Client: The target is the divalent cation tolerance protein CutA from Actinospica.

Target sequence: MDDCVMIIAGFPSEDDAHSAVHAAVADEAAARARLLGKRLTTWRGPDGRTTEEFEWTAAFETVILKRADVAGLIRRFHGNADTAACASVRNGESDYQTWVHSATGT

Starting binder sequence: VRIEVEGEHLRVTDDDGDVVDLAPPRDQAPDRVVTVDVGNITVYRYRSSYPARGREREVLKHIKIVRRGNEVEVYVFQIRLDPN

A model of the two together, with the target as the first chain:
Amino acid sequence: MDDCVMIIAGFPSEDDAHSAVHAAVADEAAARARLLGKRLTTWRGPDGRTTEEFEWTAAFETVILKRADVAGLIRRFHGNADTAACASVRNGESDYQTWVHSATGT
Amino acid sequence: VRIEVEGEHLRVTDDDGDVVDLAPPRDQAPDRVVTVDVGNITVYRYRSSYPARGREREVLKHIKIVRRGNEVEVYVFQIRLDPN
Repeated sequence: MDDCVMIIAGFPSEDDAHSAVHAAVADEAAARARLLGKRLTTWRGPDGRTTEEFEWTAAFETVILKRADVAGLIRRFHGNADTAACASVRNGESDYQTWVHSATGT
Repeated sequence: VRIEVEGEHLRVTDDDGDVVDLAPPRDQAPDRVVTVDVGNITVYRYRSSYPARGREREVLKHIKIVRRGNEVEVYVFQIRLDPN
């Protein structure tokens, strides 16, 4: 059964992203989590003006059953859980799947 | 979008036929993330490992994000660097 996923979300600060990464592993919501990098994010605000902010992106390796737990941690540390991407890990061999399930208690 | 694997290389061909060849980092710190931003495509690439059968198995993680208007497509691959 291959239900291993990666969840990718942005955070408003490096400290928020780092805290979320640490908590995800400590709470066994993910087998591994890490910072991917910092990006400048641009959008149109409610007043129609262009808004620019830095966003710190993190990735969480987990199983689909833990998606809600990871989303909760993302929200707790002020990340954008509603736009978090969730994608299956392709070419995840059985040993990888076993490791992810073991690390997440699933 | 078309993704081809040749050993440690990933070759990405977009719908317009543009090709980007992503070689693994050869002289990196283990925690280094190589980031490539080309137009609407972002790729994160880094070495990673996990315990398997009493040893550490090494893989290359490849995360590709394609943004098209309101749509975001994410592709995650891992490539085993250790044959055993």

Consultant: All structures and binding outcomes here are computed, not measured.

Client: How does Y44R/R53F/V76I affect binding?

Consultant: Predicted binding is greatly impaired, with no reliable placement of the binder. Originally, Y44 rests on target L36, R53 pairs with target D95, and V76 lies against target M6 and V89. Losing an aromatic ring, losing a charge or adding bulk could each contribute.

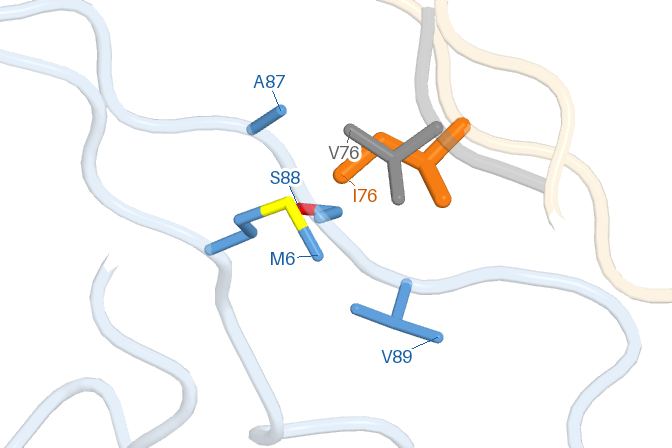
V76I beside target M6, A87, S88 and V89, with the old side chain gray, the new one orange and target residues blue. The close-ups each come from a single predicted structure, whose polar contacts are dashed; some don't hold up in repeat predictions, and the text doesn't count them.

Client: Does Y46F/Y75F/R80P hurt binding?

Consultant: Yes, predicted binding falls. F46 keeps the tyrosine's contacts with target R34 and L36, and F75 leans more closely on target R90. P80 gives up the salt bridge to target E93, but its share of the loss is unclear.

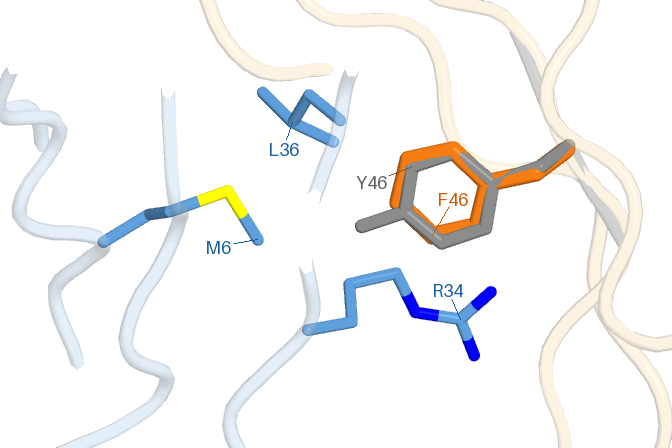
Y46F beside target M6, R34 and L36.

Client: Would E4T/K61Q/R80P leave binding unaffected?

Consultant: No, predicted binding rises, and this becomes the working design. Q61 hydrogen-bonds to target E61, replacing lysine's salt bridge there and its contact with target M6. Binder S48 gains a hydrogen bond to target R34, which may benefit from having less positive charge nearby. T4 and P80 make no lasting contact, so the bridge to target E93 from position 80 appears dispensable.

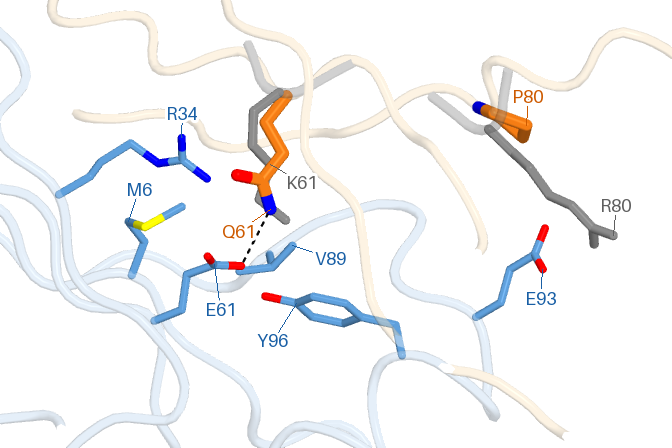
K61Q/R80P with target M6, R34, E61 and E93.

Client: Is binding preserved with T13V/D14S/Y46F?

Consultant: No, it is predicted to decline. Positions 13 and 14 are off the interface, and F46 still meets target R34 and L36. Binder S48 loses its bond to target R34, but the contacts don't show why.

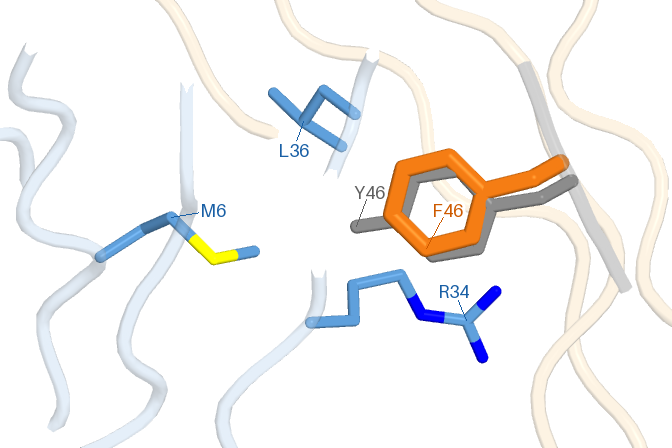
Y46F near target R34 and L36.

Client: What is the expected effect of T35N/Y46F/P51G?

Consultant: It is expected to diminish binding sharply. F46 holds its contacts, while N35 loses a marginal one with target L36. Proline 51 sits against target W99, which glycine hardly reaches. Nearby, binder S48 loses its bond to target R32, and binder A52 and R53 let go of target D95. Glycine's flexibility may loosen this whole stretch.

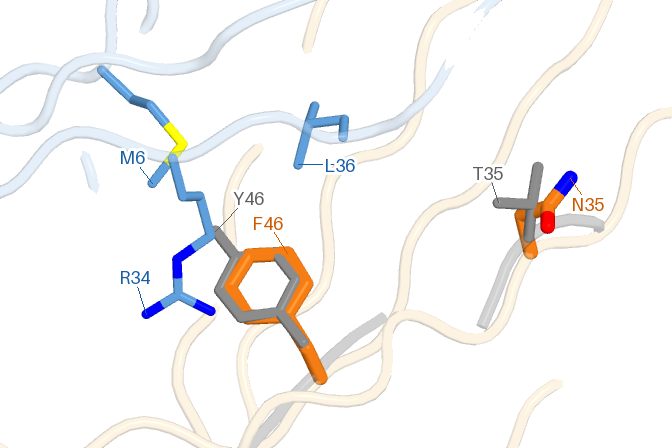
Y46F/T35N with target M6, R34 and L36.

Client: Does Y46V/I63Q/F77D bind more or less avidly than the working design?

Consultant: Much less avidly, by prediction. V46 no longer reaches target L36, and polar Q63 keeps target M6 but loses I8 and L36. D77 gains a salt bridge to target R90, and binder I65 meets target I8, while binder Q78 loses a bond to target N91. Poorer coverage of the hydrophobic patch probably outweighs the gains.

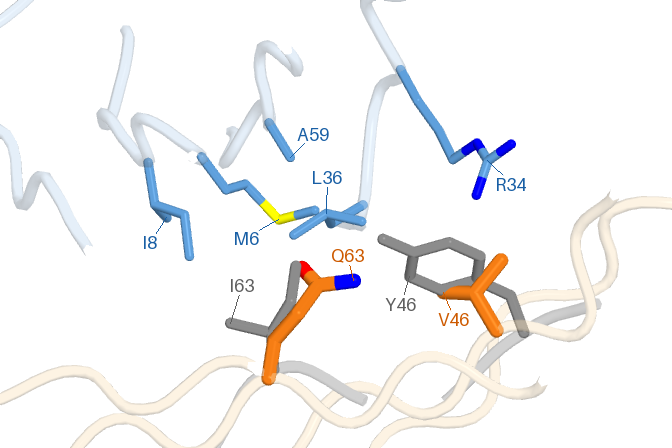
I63Q/Y46V with target M6, I8, R34 and L36.

Client: Characterise the outcome of Y50H/Q61V/V76E.

Consultant: Modelled binding is severely impaired, and no dependable complex emerges. Histidine offers less surface than Y50, which lies against target D95, Y96 and W99. V61 cannot make glutamine's hydrogen bond, and E76 would put charge against hydrophobic target M6 and V89.

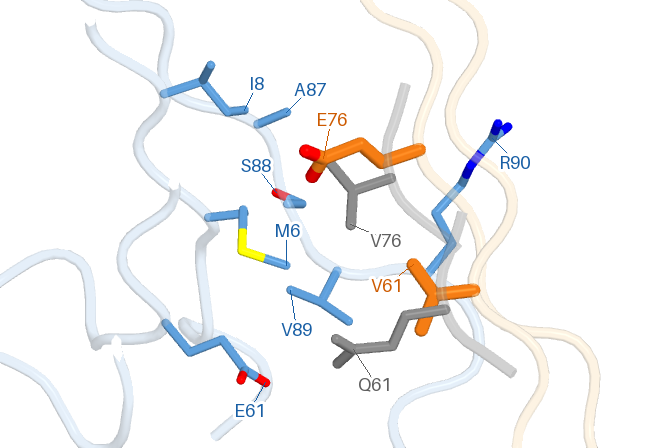
V76E/Q61V laid onto the earlier design's pose, with target M6, E61, V89 and R90.

Client: Is R67Y/V76K/F77D harmful?

Consultant: Yes, predicted binding collapses, leaving the binder's position uncertain. Y67 would remove a repulsion with target R39, and D77 replaces a ring lying on target R90. I suspect K76, since burying either charge against target M6 and V89 should be costly, but it isn't tested alone.

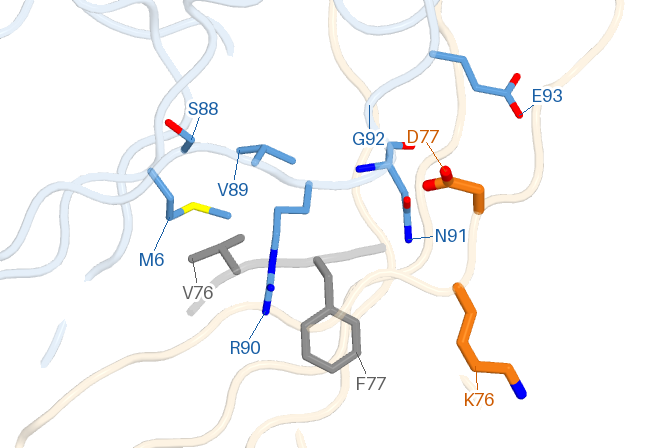
V76K/F77D laid onto the earlier design's pose, with target M6, V89 and R90.

Client: Is it true that D31E/Y46F/R67A makes no difference?

Consultant: No, predicted binding drops steeply. E31 loses a faint contact with target R34, F46 keeps its partners, and A67 removes the positive charge near target R39. Binder S48 loses its bond to target R32, but these changes hardly explain so large a fall.

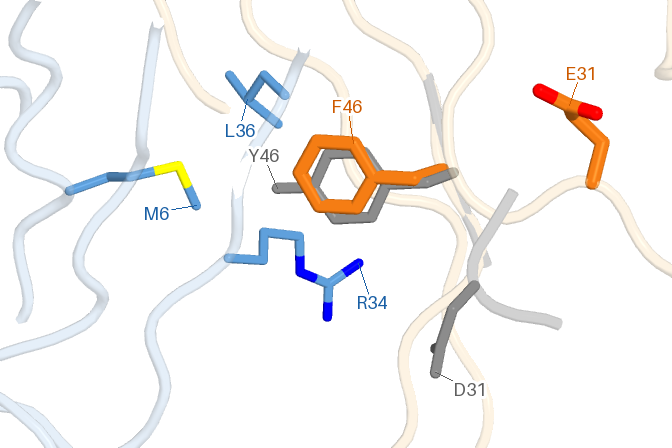
Y46F/D31E with target M6, R34 and L36.

Client: Does binding hold up with Y46K/Y75E/F77W?

Consultant: No, the prediction is weaker. K46 loses target L36 and brings positive charge close to target R34, likely a poor match. Binder S48 again loses target R32. E75 forms a salt bridge with target R90 and W77 rests against that arginine, apparently without compensating.

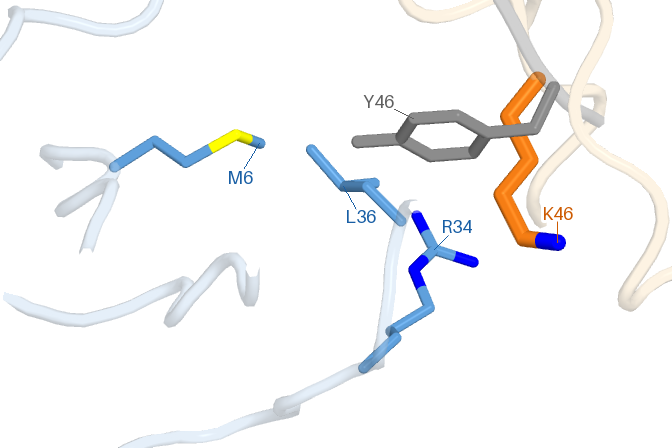
Y46K beside target M6, R34 and L36.

Client: What should I expect from Q61L/I63L/Y75W?

Consultant: Expect diminished binding. L61 trades the hydrogen bond to target E61 for contact with target M6. L63 keeps target M6 and I8 but misses L36, suggesting that shape matters alongside hydrophobicity. W75 settles on target R90 and binder V74 reaches target I8, but binder S48 loses target R34.

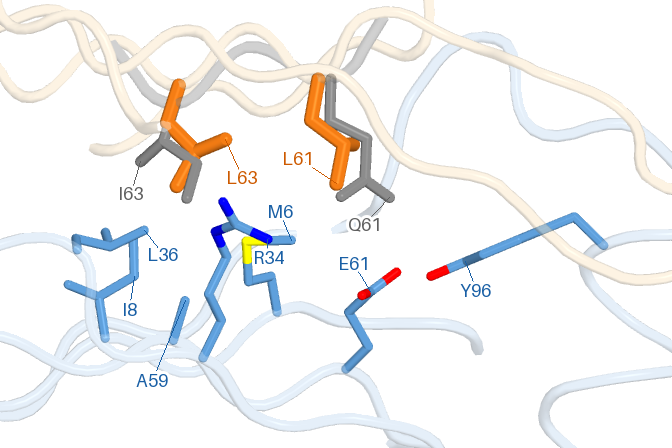
I63L/Q61L with target M6, I8, L36 and E61.

Client: Is Y50H/Q61L/Y75F a tighter or looser binder?

Consultant: Far looser in the prediction, with no trustworthy arrangement. L61 cannot hydrogen-bond to target E61, and F75 alters a marginal contact with target R90. Both designs containing H50 lose a defined complex, hinting that target Y96 and W99 favor the larger tyrosine, though both also replace Q61.

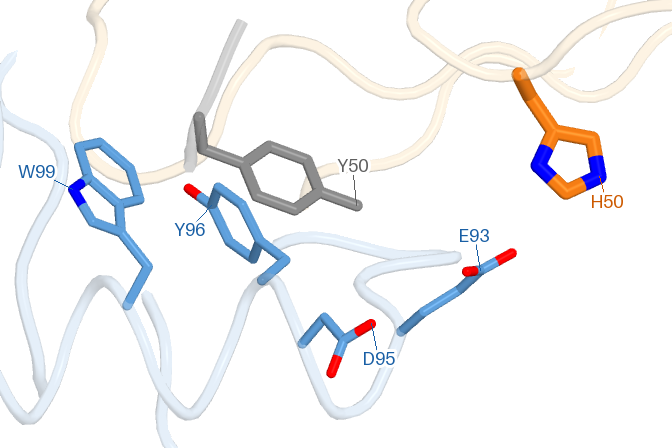
Y50H laid onto the earlier design's pose, with target D95, Y96 and W99.

Client: How does H9R/S48D/Q61I fare?

Consultant: Predicted binding is about unchanged, so the working design stays. D48 turns serine's hydrogen bonds into salt bridges with target R32 and R34, but sits near the negative target E61. I61 gives up the bond to that glutamate and only grazes target M6. R9 is off the interface. Gains and losses may cancel.

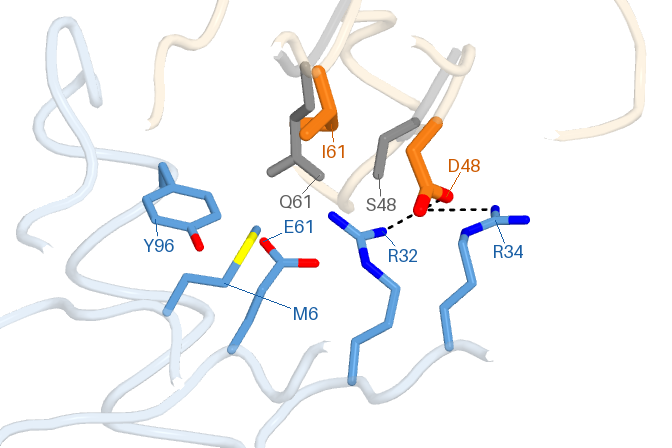
S48D/Q61I with target R32, R34, E61 and M6.

Client: Does Y46F/V74A/Y75F weaken binding?

Consultant: No, predicted binding is essentially level, and nothing carries forward. F46 retains target R34 and L36. The smaller A74 only brushes target A85 and A87, where valine fits closely, and F75 shifts a light touch from target R90 to A87. This edge appears forgiving.

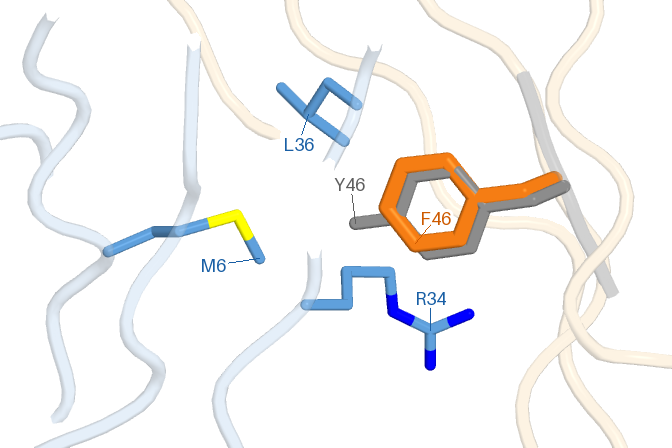
Y46F next to target R34 and L36.

Client: Would binding stay the same with Y46F/E58P/K64V?

Consultant: No, it is predicted to rise, making this the working design. F46 covers target R34 and L36 as tyrosine does, and positions 58 and 64 have no lasting target contact before or after. The contacts don't explain the gain. Y46F also appears in poorer designs, so P58 or V64 may help through the binder's own fold.

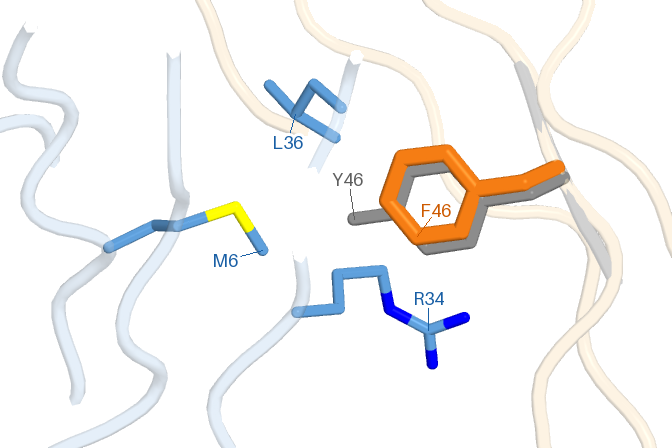
Y46F with target M6, R34 and L36.

Client: Is binding retained with D37A/R53G/Q61I?

Consultant: Yes, it is predicted to be roughly preserved, and the working design stands. A37 and G53 lose salt bridges to target R39 and D95, respectively. I61 loses the bond to target E61, and binder Q78 loses its bond to target N91. These polar links seem to contribute little overall.

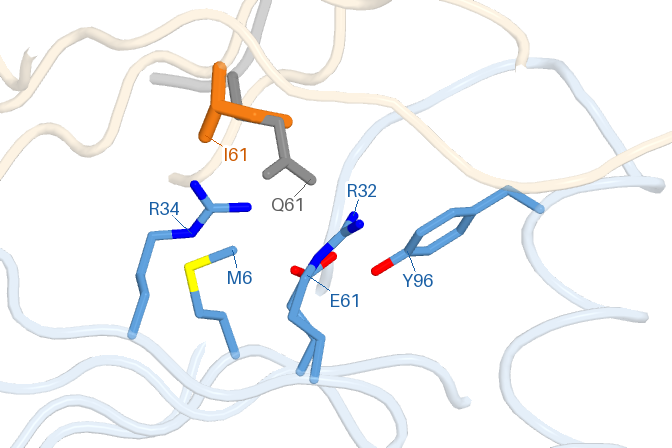
Q61I with target M6, R34 and E61.

Client: What effect is expected from Y44E/I63L/V76I?

Consultant: A large loss of binding is expected. E44 leaves target L36 for a salt bridge with target R39, while binder D37 loses its own bridge there. L63 keeps only target I8, and binder V33 also leaves target L36. I76 retains target M6, V89 and the backbone bond to R90, but loses A87. New contacts, binder Q61 with target R34 and binder P80 with target E93, seem unable to offset uncovering L36.

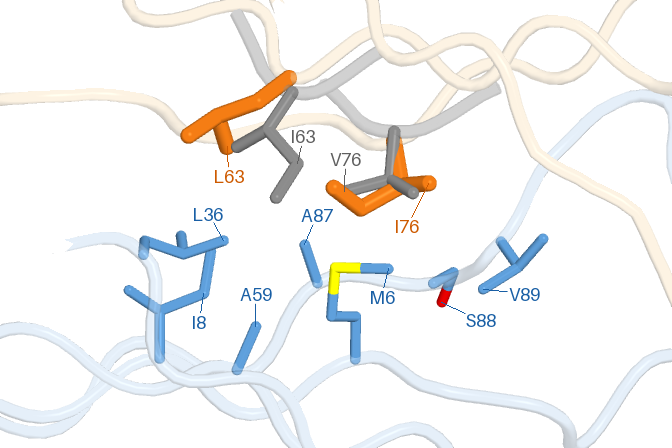
V76I/I63L with target M6, I8, L36 and V89.

Client: Which design is best overall, and what does this target want?

Consultant: The best carries E4T/Y46F/E58P/K61Q/K64V/R80P. It is predicted to bind far better than the start, with a confidently modelled interface.

Final sequence: VRITVEGEHLRVTDDDGDVVDLAPPRDQAPDRVVTVDVGNITVYRFRSSYPARGRERPVLQHIVIVRRGNEVEVYVFQIPLDPN

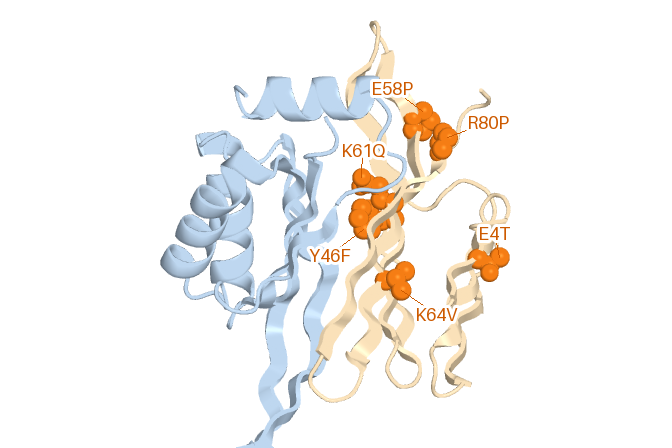
The final complex, with the target pale blue, the binder pale orange and side chains that differ from the start as orange spheres.

Consultant: The replacements come in groups, so individual preferences are inferences. The predictions favor hydrophobic coverage of target M6, I8, L36 and V89, using aromatic rings at binder positions 44 and 46, isoleucine at 63 and valine at 76. Binder V76 and Q78 also pair their backbones with target R90, and binder Y50 and P51 cover the target helix around W99.

At binder position 48, the predictions favor serine, or possibly aspartate, facing target R32 and R34. Neutral glutamine suits 61, although isoleucine is tolerated. Salt bridges from binder positions 37, 53 and 80 look expendable. The predictions argue against charge at 44, 46 or 76, smaller side chains at 50 or 51, and giving up hydrophobic contact to gain a salt bridge.